Side-chain changes in a nanobody against the Enterocin A immunity protein

A leucine sits in a short loop of the Enterocin A immunity protein from Bacillales, flanked by helices that mix hydrophobic and positively charged side chains. This protein was the target, and the binder was a nanobody of 113 residues. All structures and binding outcomes described here were computed, not measured.

Target sequence: MSAKNKLKIDEQKVLNDIYDLVLDPNTLEQERNVLLSCKNSIEKGGNLFFCIRQLQKDLRPFAIKLELSTKVSKYYVEISNYKTFDRRFSIGFFW

Starting nanobody: QVQLQESGGGLVQPGGSLRLSCAASGTIFALLGMGWYRQAPGKERELVASIIGKGLISYAESVEGRFTISRDNVKNTLYLQMNSLKPEDTAMYYCRDGLTDSWGQGTQVTVSS

Computed backbone of the complex, before any changes:
């Protein structure tokens, strides 16, 4: 499976995950704003990895203060562990 | 319902070291985010160190390089290794589980010559 096809699969999963978080009644307003910004960027054709890293960057100040809501906190951990599809290129780690 | 119990505090001379422990019990979730806080007399409680997920760690500027947070998920225990202690580190130290907003009762650290 090519890296391009793998990226498309991950994109739809990310959009679905963000949609679920945005609709969750326990999601905080500041979290909702950041999540929606990420979703919009992906939908306009933004690079998926860059969009996810921007989301992580935007959530990090709240995360390190332990101020994220439960589901967003779990998602932050998940996206922080996101890894490359192909270790030969080592392109999945960008911090 | 997470129950947290700190231990390991005490009296130590400047430059000394202490290791604090925070044992978690009760209904144990996958502990996603935990932290150590401290409160000195007459001051507000402040976050000293946090650990999130599989090891995303942050420190207050005043303790970076001297304190090390770690977690043992088998024992459900959070640790704070405190080296090069200063009188300014004197405080009651608390652990917190950020997911449930649960706090321990604290352990006193006193650094004096």
């Amino acid at each position: 499976m090519s890296a391009k096809n793998k990226l498309k699969i991950d994109e739809q999963k990310v959009l679905n995950d963000i949609y679920d978080l945005v609709l969750d009644p326990n999601t905080l307003e500041q979290e909702r704003n950041v999540l929606l910004s990420c979703k919009n960027s992906i939908e306009k054709g933004g690079n998926l990895f860059f969009c996810i890293r921007q989301l992580q960057k935007d959530l990090r100040p709240f995360a390190i203060k332990l101020e994220l809501s439960t589901k967003v906190s779990k998602y932050y951990v998940e996206i922080s562990n996101y890894k490359t599809f192909d270790r030969r290129f080592s392109i999945g780690f960008f911090w | 319902q997470v129950q947290l119990q700190e231990s390991g505090g005490g009296l130590v001379q400047p430059g000394g070291s202490l290791r604090l422990s925070c044992a978690a019990s009760g209904t144990i979730f996958a502990l996603l985010g935990m932290g150590w806080y401290r409160q000195a007399p007459g001051k507000e409680r402040e976050l000293v160190a946090s650990i999130i997920g599989k090891g995303l760690i942050s420190y207050a500027e005043s303790v970076e390089g001297r304190f090390t947070i770690s977690r043992d998920n088998v024992k459900n225990t959070l640790y704070l290794q405190m080296n090069s202690l200063k009188p300014e580190d004197t405080a009651m130290y608390y652990c917190r589980d950020g997911l449930t907003d649960s706090w321990g009762q604290g352990t006193q650290v006193t650094v004096s010559s």

Residues are numbered sequentially along each chain, not by an antibody scheme. Each candidate was built on the best design so far, called the reference, and compared with it. The first reference was the starting nanobody, which could not be placed reliably on the target.

The first candidate carried Ile52Asn, exchanging a hydrophobic side chain in the binder's CDR2 for an amide. What the isoleucine touched was unknown. With Ile52Asn in place, predicted binding fell. The candidate had no dependable pose either, so contacts could not explain the drop.

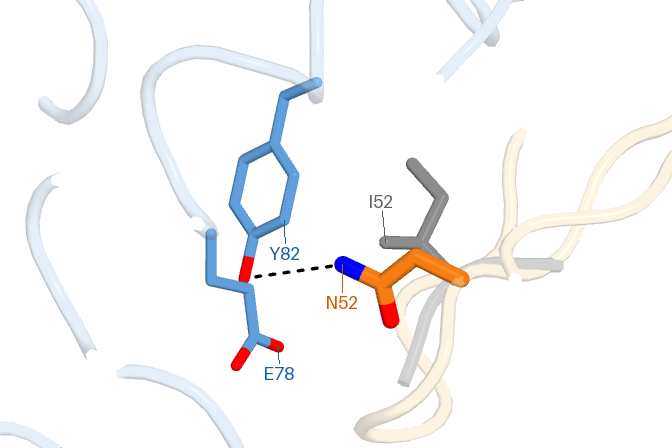
Ile52Asn near target Glu78 and Tyr82, with the old binder laid onto the new pose, the old side chain in gray, the new one in orange and target residues in blue. Here and below, any dashes link polar atoms that lie close in one sampled model; a bond that most other predictions lack is treated as absent in the text.

Ser58Ile put a branched hydrocarbon in place of a CDR2 serine whose partners were likewise unknown. The result was predicted to be a looser binder than the reference. Its position on the target remained uncertain, and the serine was kept.

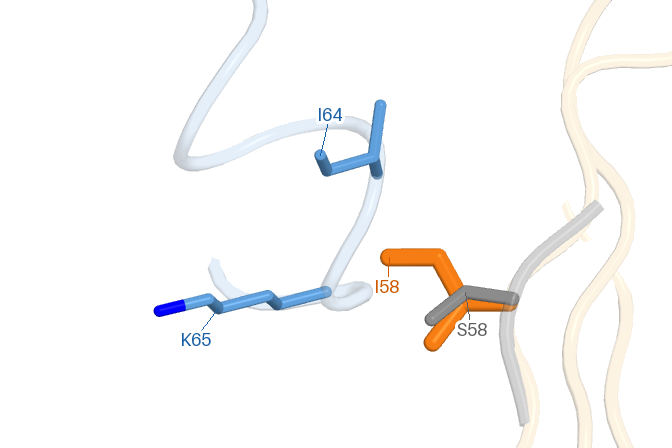
Ser58Ile with target Ile64 and Lys65, the old binder laid onto the new pose.

Ser50Asn gave another CDR2 serine, also without assignable contacts, a larger polar group. Computed affinity decreased relative to the reference. No trustworthy complex emerged to show why.

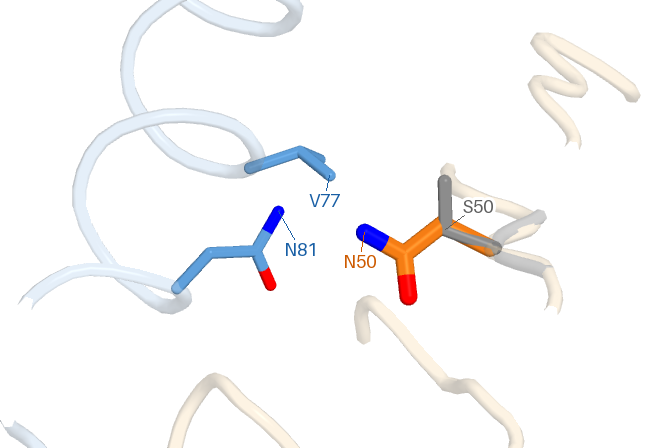
Ser50Asn with target Val77 and Asn81, the old binder superposed on the new pose.

Ser50Val made the same position nonpolar. Against the target, this candidate was predicted to perform worse than the reference. It too lacked a settled pose, but since both an amide and a hydrocarbon had lost ground, serine's small size or its hydroxyl may have mattered.

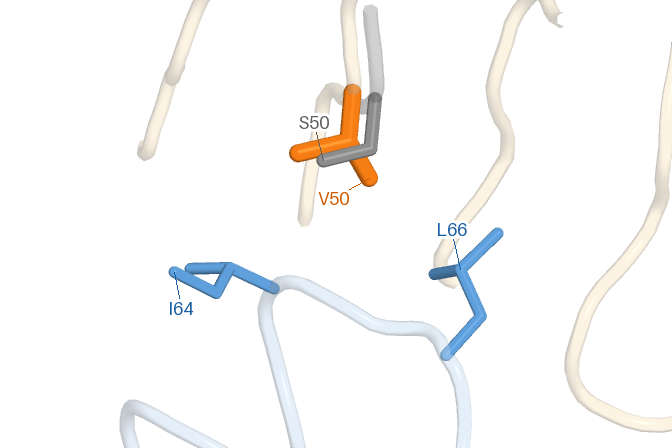
Ser50Val beside target Ile64 and Leu66.

Gly33Tyr/Gly35Ile/Arg96Ile added bulk at two CDR1 glycines and removed a positive charge from CDR3, all at positions with no established contacts. The prediction was weakened binding. With the placement still unclear and the changes made together, none could be singled out as the cause.

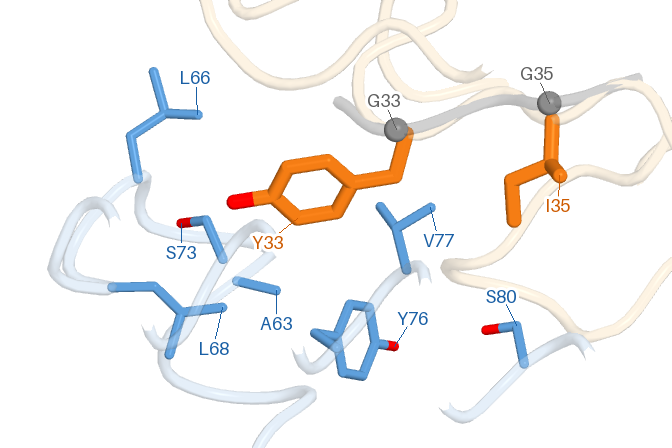
Gly33Tyr/Gly35Ile among target residues including Ala63, Leu66, Ser73 and Tyr76, the old binder laid onto the new pose.

Gly35Asn altered just one of those CDR1 glycines, this time to a polar residue. With the asparagine in place, modelled binding fell. There was no reliable interface to inspect, though both candidates altered here were consistent with limited room for a side chain.

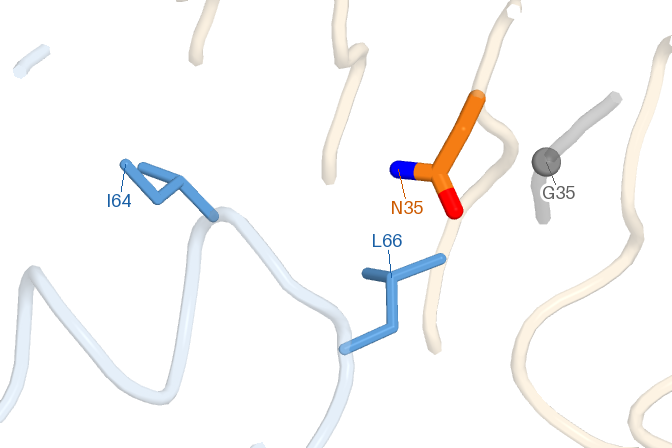
Gly35Asn shown with target Ile64 and Leu66.

Ile52Thr returned to the CDR2 isoleucine, keeping its branched shape while shortening it and adding a hydroxyl. The resulting nanobody was expected to bind more loosely than the reference. Its pose was unresolved, but together with the asparagine result this suggested that polarity was unwelcome at binder position 52.

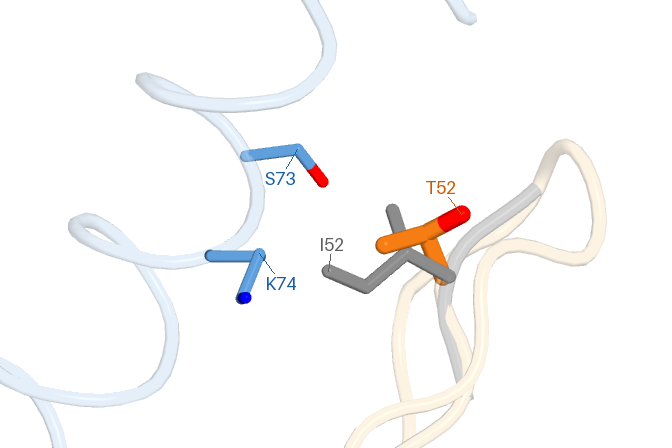
Ile52Thr with target Ser73 and Lys74, the old binder overlaid on the new pose.

Lys54His replaced a long, positively charged CDR2 side chain of unknown contacts with a mostly neutral ring. Predicted affinity roughly matched that of the reference. The binding arrangement stayed undefined, and the starting nanobody remained the reference.

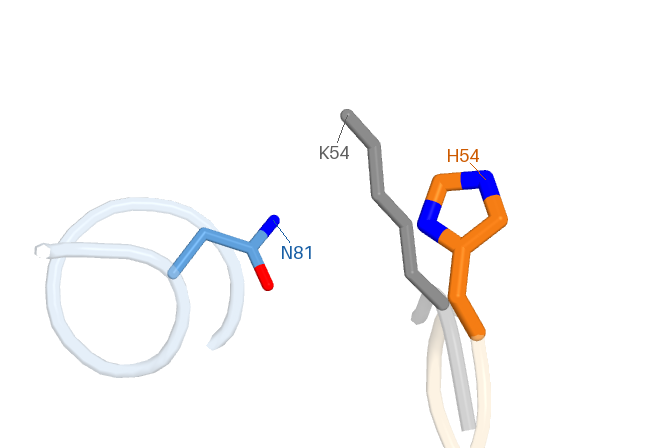
Lys54His beside target Asn81.

Ile52Val trimmed a single carbon from the CDR2 isoleucine, whose partners were still unknown. The candidate was predicted to perform better against the target than the reference. It took up a well-defined pose, with binder Val52 resting against target Ala63 and Tyr76. Valine is nearly the same shape as threonine but has no hydroxyl, so the series suggested that this spot suited a side chain both nonpolar and smaller than isoleucine. Ile52Val was carried forward.

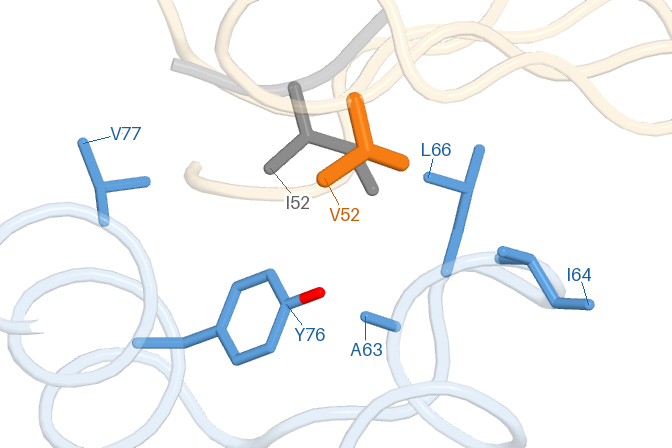
Ile52Val among target Ala63, Ile64, Leu66, Tyr76 and Val77.

Leu56Asp introduced a negative charge in CDR2, where the leucine had lain against target Arg60 and Ile64. The prediction was greatly improved binding. Binder Asp56 formed a salt bridge with target Arg60, and this was the likely source of the gain, since a carboxylate can pair with a charge that leucine can only lean on.

The surrounding interface shifted too. Binder Lys54 met target Asn81, and binder Leu99 gained contact with target Val77 while giving up its packing and backbone hydrogen bond with target Thr70. Binder Val52 lost touch with target Ala63. The reference now carried Ile52Val/Leu56Asp.

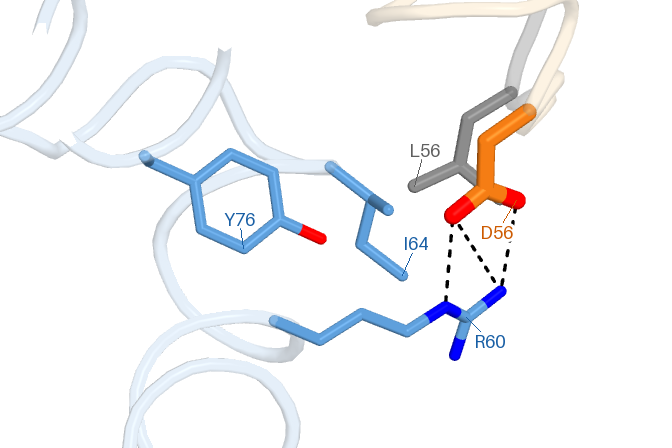
Leu56Asp with target Arg60, Ile64 and Tyr76.

Lys54Asp reversed the charge of the CDR2 lysine that now rested on target Asn81. With this change in place, predicted binding fell sharply. The aspartate found no lasting partner, and packing was also lost between binder Phe29 and target Lys74 and between binder Leu99 and target Val77. The short acid apparently could not replace the lysine's reach and, unlike Asp56, gained no salt bridge in return. The reference was retained.

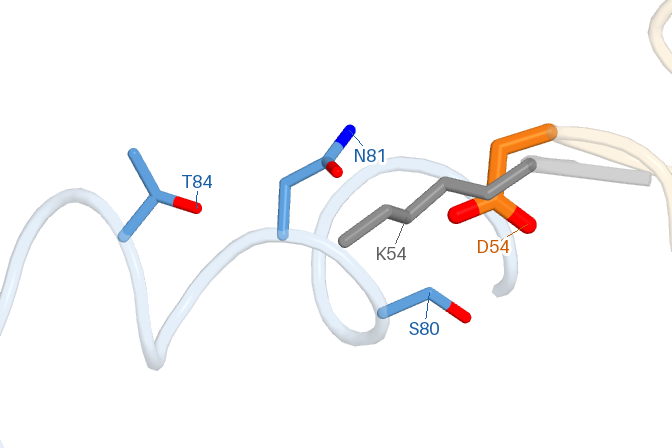
Lys54Asp with target Ser80, Asn81 and Thr84.

Gly33Glu/Ser50Ala/Asp101Trp altered all three CDRs. Binder Gly33 had only grazed target Leu66, as binder Asp101 had target Thr70, whereas binder Ser50 had hydrogen-bonded to the backbone of target Ile64 and packed against Leu66. The result was modelled as a far looser binder than the reference. It could no longer be placed with confidence. Alanine lacks the hydroxyl for that hydrogen bond, but a new charge near a leucine or the bulk of tryptophan could equally have been responsible.

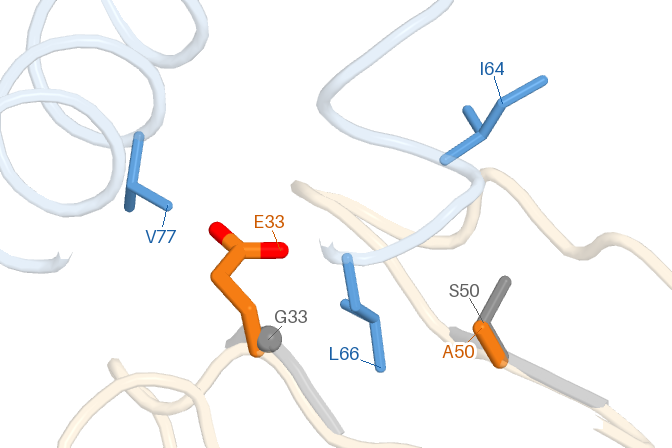
Gly33Glu/Ser50Ala with target Ile64, Leu66 and Val77, the candidate laid onto the earlier design's pose.

Lys54Asp/Gly55Asp/Gly98Leu put adjacent acids in CDR2 and a leucine in CDR3. In the reference, binder Lys54 touched target Asn81, Gly55 had no consistent partner, and Gly98 brushed target Thr70 and Ser73. Computed affinity decreased steeply. The defined pose was lost as well. Repulsion among acids crowded next to binder Asp56 was one possible cause, and the loss of compact, flexible glycines was another.

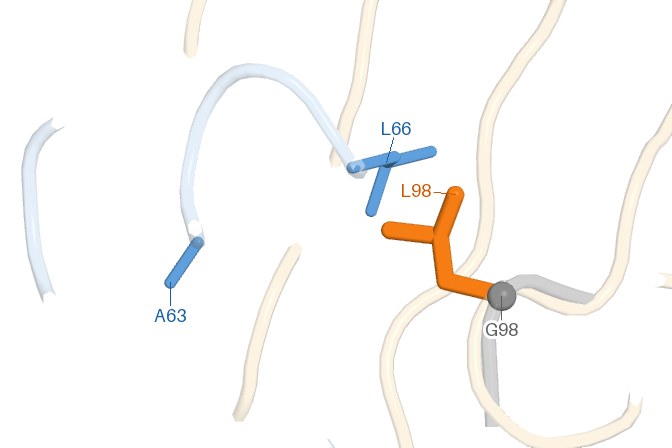
Gly98Leu with target Ala63 and Leu66, the candidate superposed on the earlier design's pose.

Gly33Met/Lys54Asp/Ser58Trp combined the same charge reversal with larger side chains in CDR1 and CDR2. Binder Gly33 and Ser58 had scarcely reached target Leu66 and Ile64, respectively, while Lys54 lay against target Asn81. This candidate was predicted to perform better than the reference.

Binder Met33 packed against target Leu66 and Ser73, and binder Trp58 covered target Ile64 and Lys65. Binder Asp54 only skimmed target Lys83, and the contact between binder Phe29 and target Lys74 disappeared. A flexible methionine and a broad indole plausibly filled space that the small residues had left open. Because Lys54Asp alone had been harmful, the gain probably came from one or both of its companions, though neither was tested alone. All three changes entered the reference.

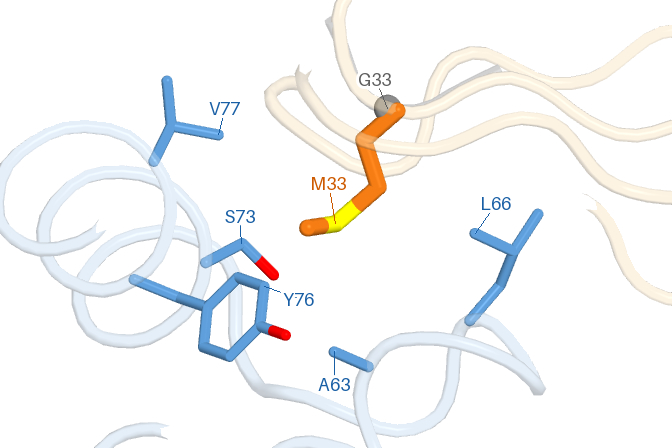
Gly33Met among target Ala63, Leu66, Ser73, Tyr76 and Val77.

Gly98Leu was then tried by itself, at the CDR3 glycine that lightly touched target Thr70 and Ser73. The prediction was weakened binding relative to the new reference. Yet binder Leu98 packed against target Leu66 and Ser73, and binder Met33 gained contact with target Ala63 and Val77. These added contacts did not explain the loss. The loop may have depended on a backbone shape that glycine adopts more easily.

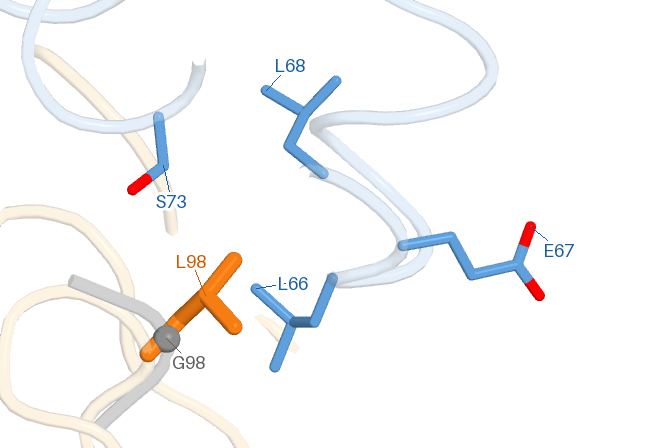
Gly98Leu with target Leu66, Glu67, Leu68 and Ser73.

Arg96Met/Gly98Thr/Thr100Ser reworked CDR3. Binder Arg96 had donated a hydrogen bond to the backbone of target Leu66, while Gly98 and Thr100 had made glancing contact with target Thr70, and Gly98 with Ser73 too. With these changes in place, modelled binding fell a long way.

Neither Met96 nor Ser100 kept a stable hold on the target, and Thr98 made only marginal contacts. Binder Met33 reached target Ala63 and framework Leu47 reached target Leu66, but binder Val52 lost its packing against target Ile64. Removing the arginine's hydrogen bond was a plausible cost, although it could not be separated from the other changes.

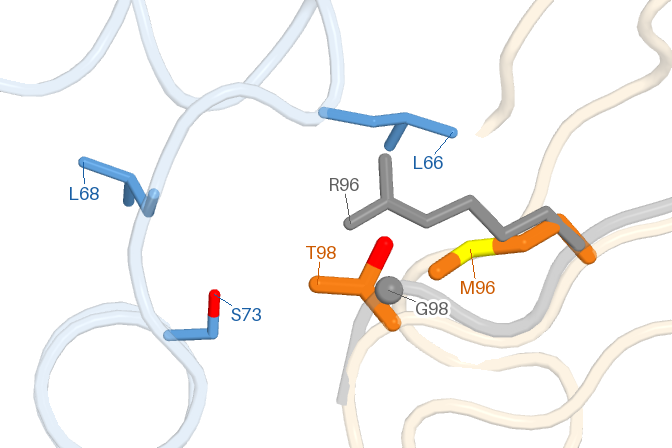
Arg96Met/Gly98Thr with target Leu66, Leu68 and Ser73.

Leu99Val shortened the CDR3 leucine that lay across target Ser73, Lys74 and Val77. The resulting nanobody was predicted to be a looser binder than the reference. Valine retained only the contact with Lys74, which suggested that leucine's length was needed to span neighboring turns of the target helix.

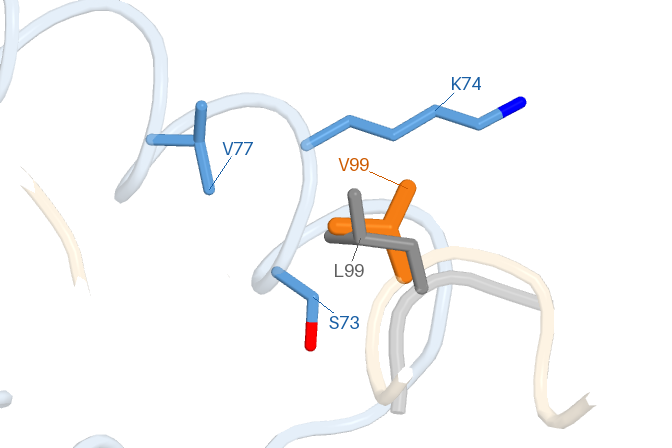
Leu99Val with target Ser73, Lys74 and Val77.

Gly98Tyr placed an aromatic ring at the CDR3 glycine that just reached target Thr70 and Ser73. Expected affinity decreased greatly relative to the reference. No reliable pose remained to explain this, but the result agreed with the leucine and threonine candidates in suggesting that this position tolerated side chains poorly.

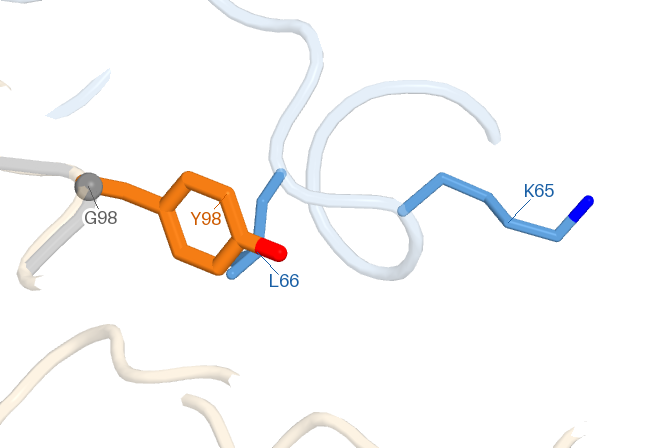
Gly98Tyr with target Lys65 and Leu66, the candidate laid onto the earlier design's pose.

The best design overall was therefore Gly33Met/Ile52Val/Lys54Asp/Leu56Asp/Ser58Trp. It had a confidently modelled interface and was predicted to bind far better than the starting nanobody.

Final nanobody: QVQLQESGGGLVQPGGSLRLSCAASGTIFALLMMGWYRQAPGKERELVASIVGDGDIWYAESVEGRFTISRDNVKNTLYLQMNSLKPEDTAMYYCRDGLTDSWGQGTQVTVSS

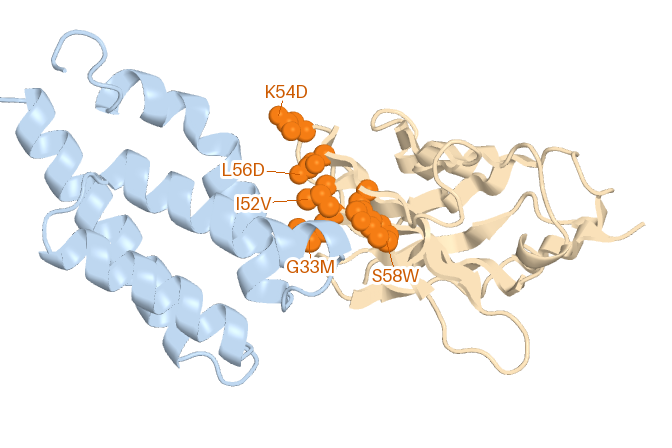
The whole final complex, with the target in pale blue, the binder in pale orange and the side chains that differ from the start as orange spheres.

Taken together, the predictions favored a binder that surrounded target Leu66 and covered the neighboring helices with nonpolar side chains of suitable size. Binder Met33, Ser50 and framework Tyr37 packed against that leucine. Binder Trp58 lay over target Ile64 and Lys65, with framework Leu47 also meeting the lysine. Position 52 was best served by a compact valine against target Ile64 and Tyr76, and position 99 by the longer leucine, which joined binder Leu32 on target Val77. The support for methionine at 33 and tryptophan at 58 was joint, and did not extend to bulk of any kind, since candidates with tyrosine or glutamate at 33, or isoleucine at 58, fared worse in their own backgrounds.

The favored polar residues each had a definite partner: an aspartate at binder position 56 for target Arg60, a serine at 50 for the backbone of target Ile64, and an arginine at 96 for the backbone of target Leu66. The predictions argued against polar residues at 52, a shorter side chain at 99, an aspartate introduced alone at 54, and replacement of Ser50 or Gly98, with less direct evidence for leaving Gly35 and Arg96 untouched.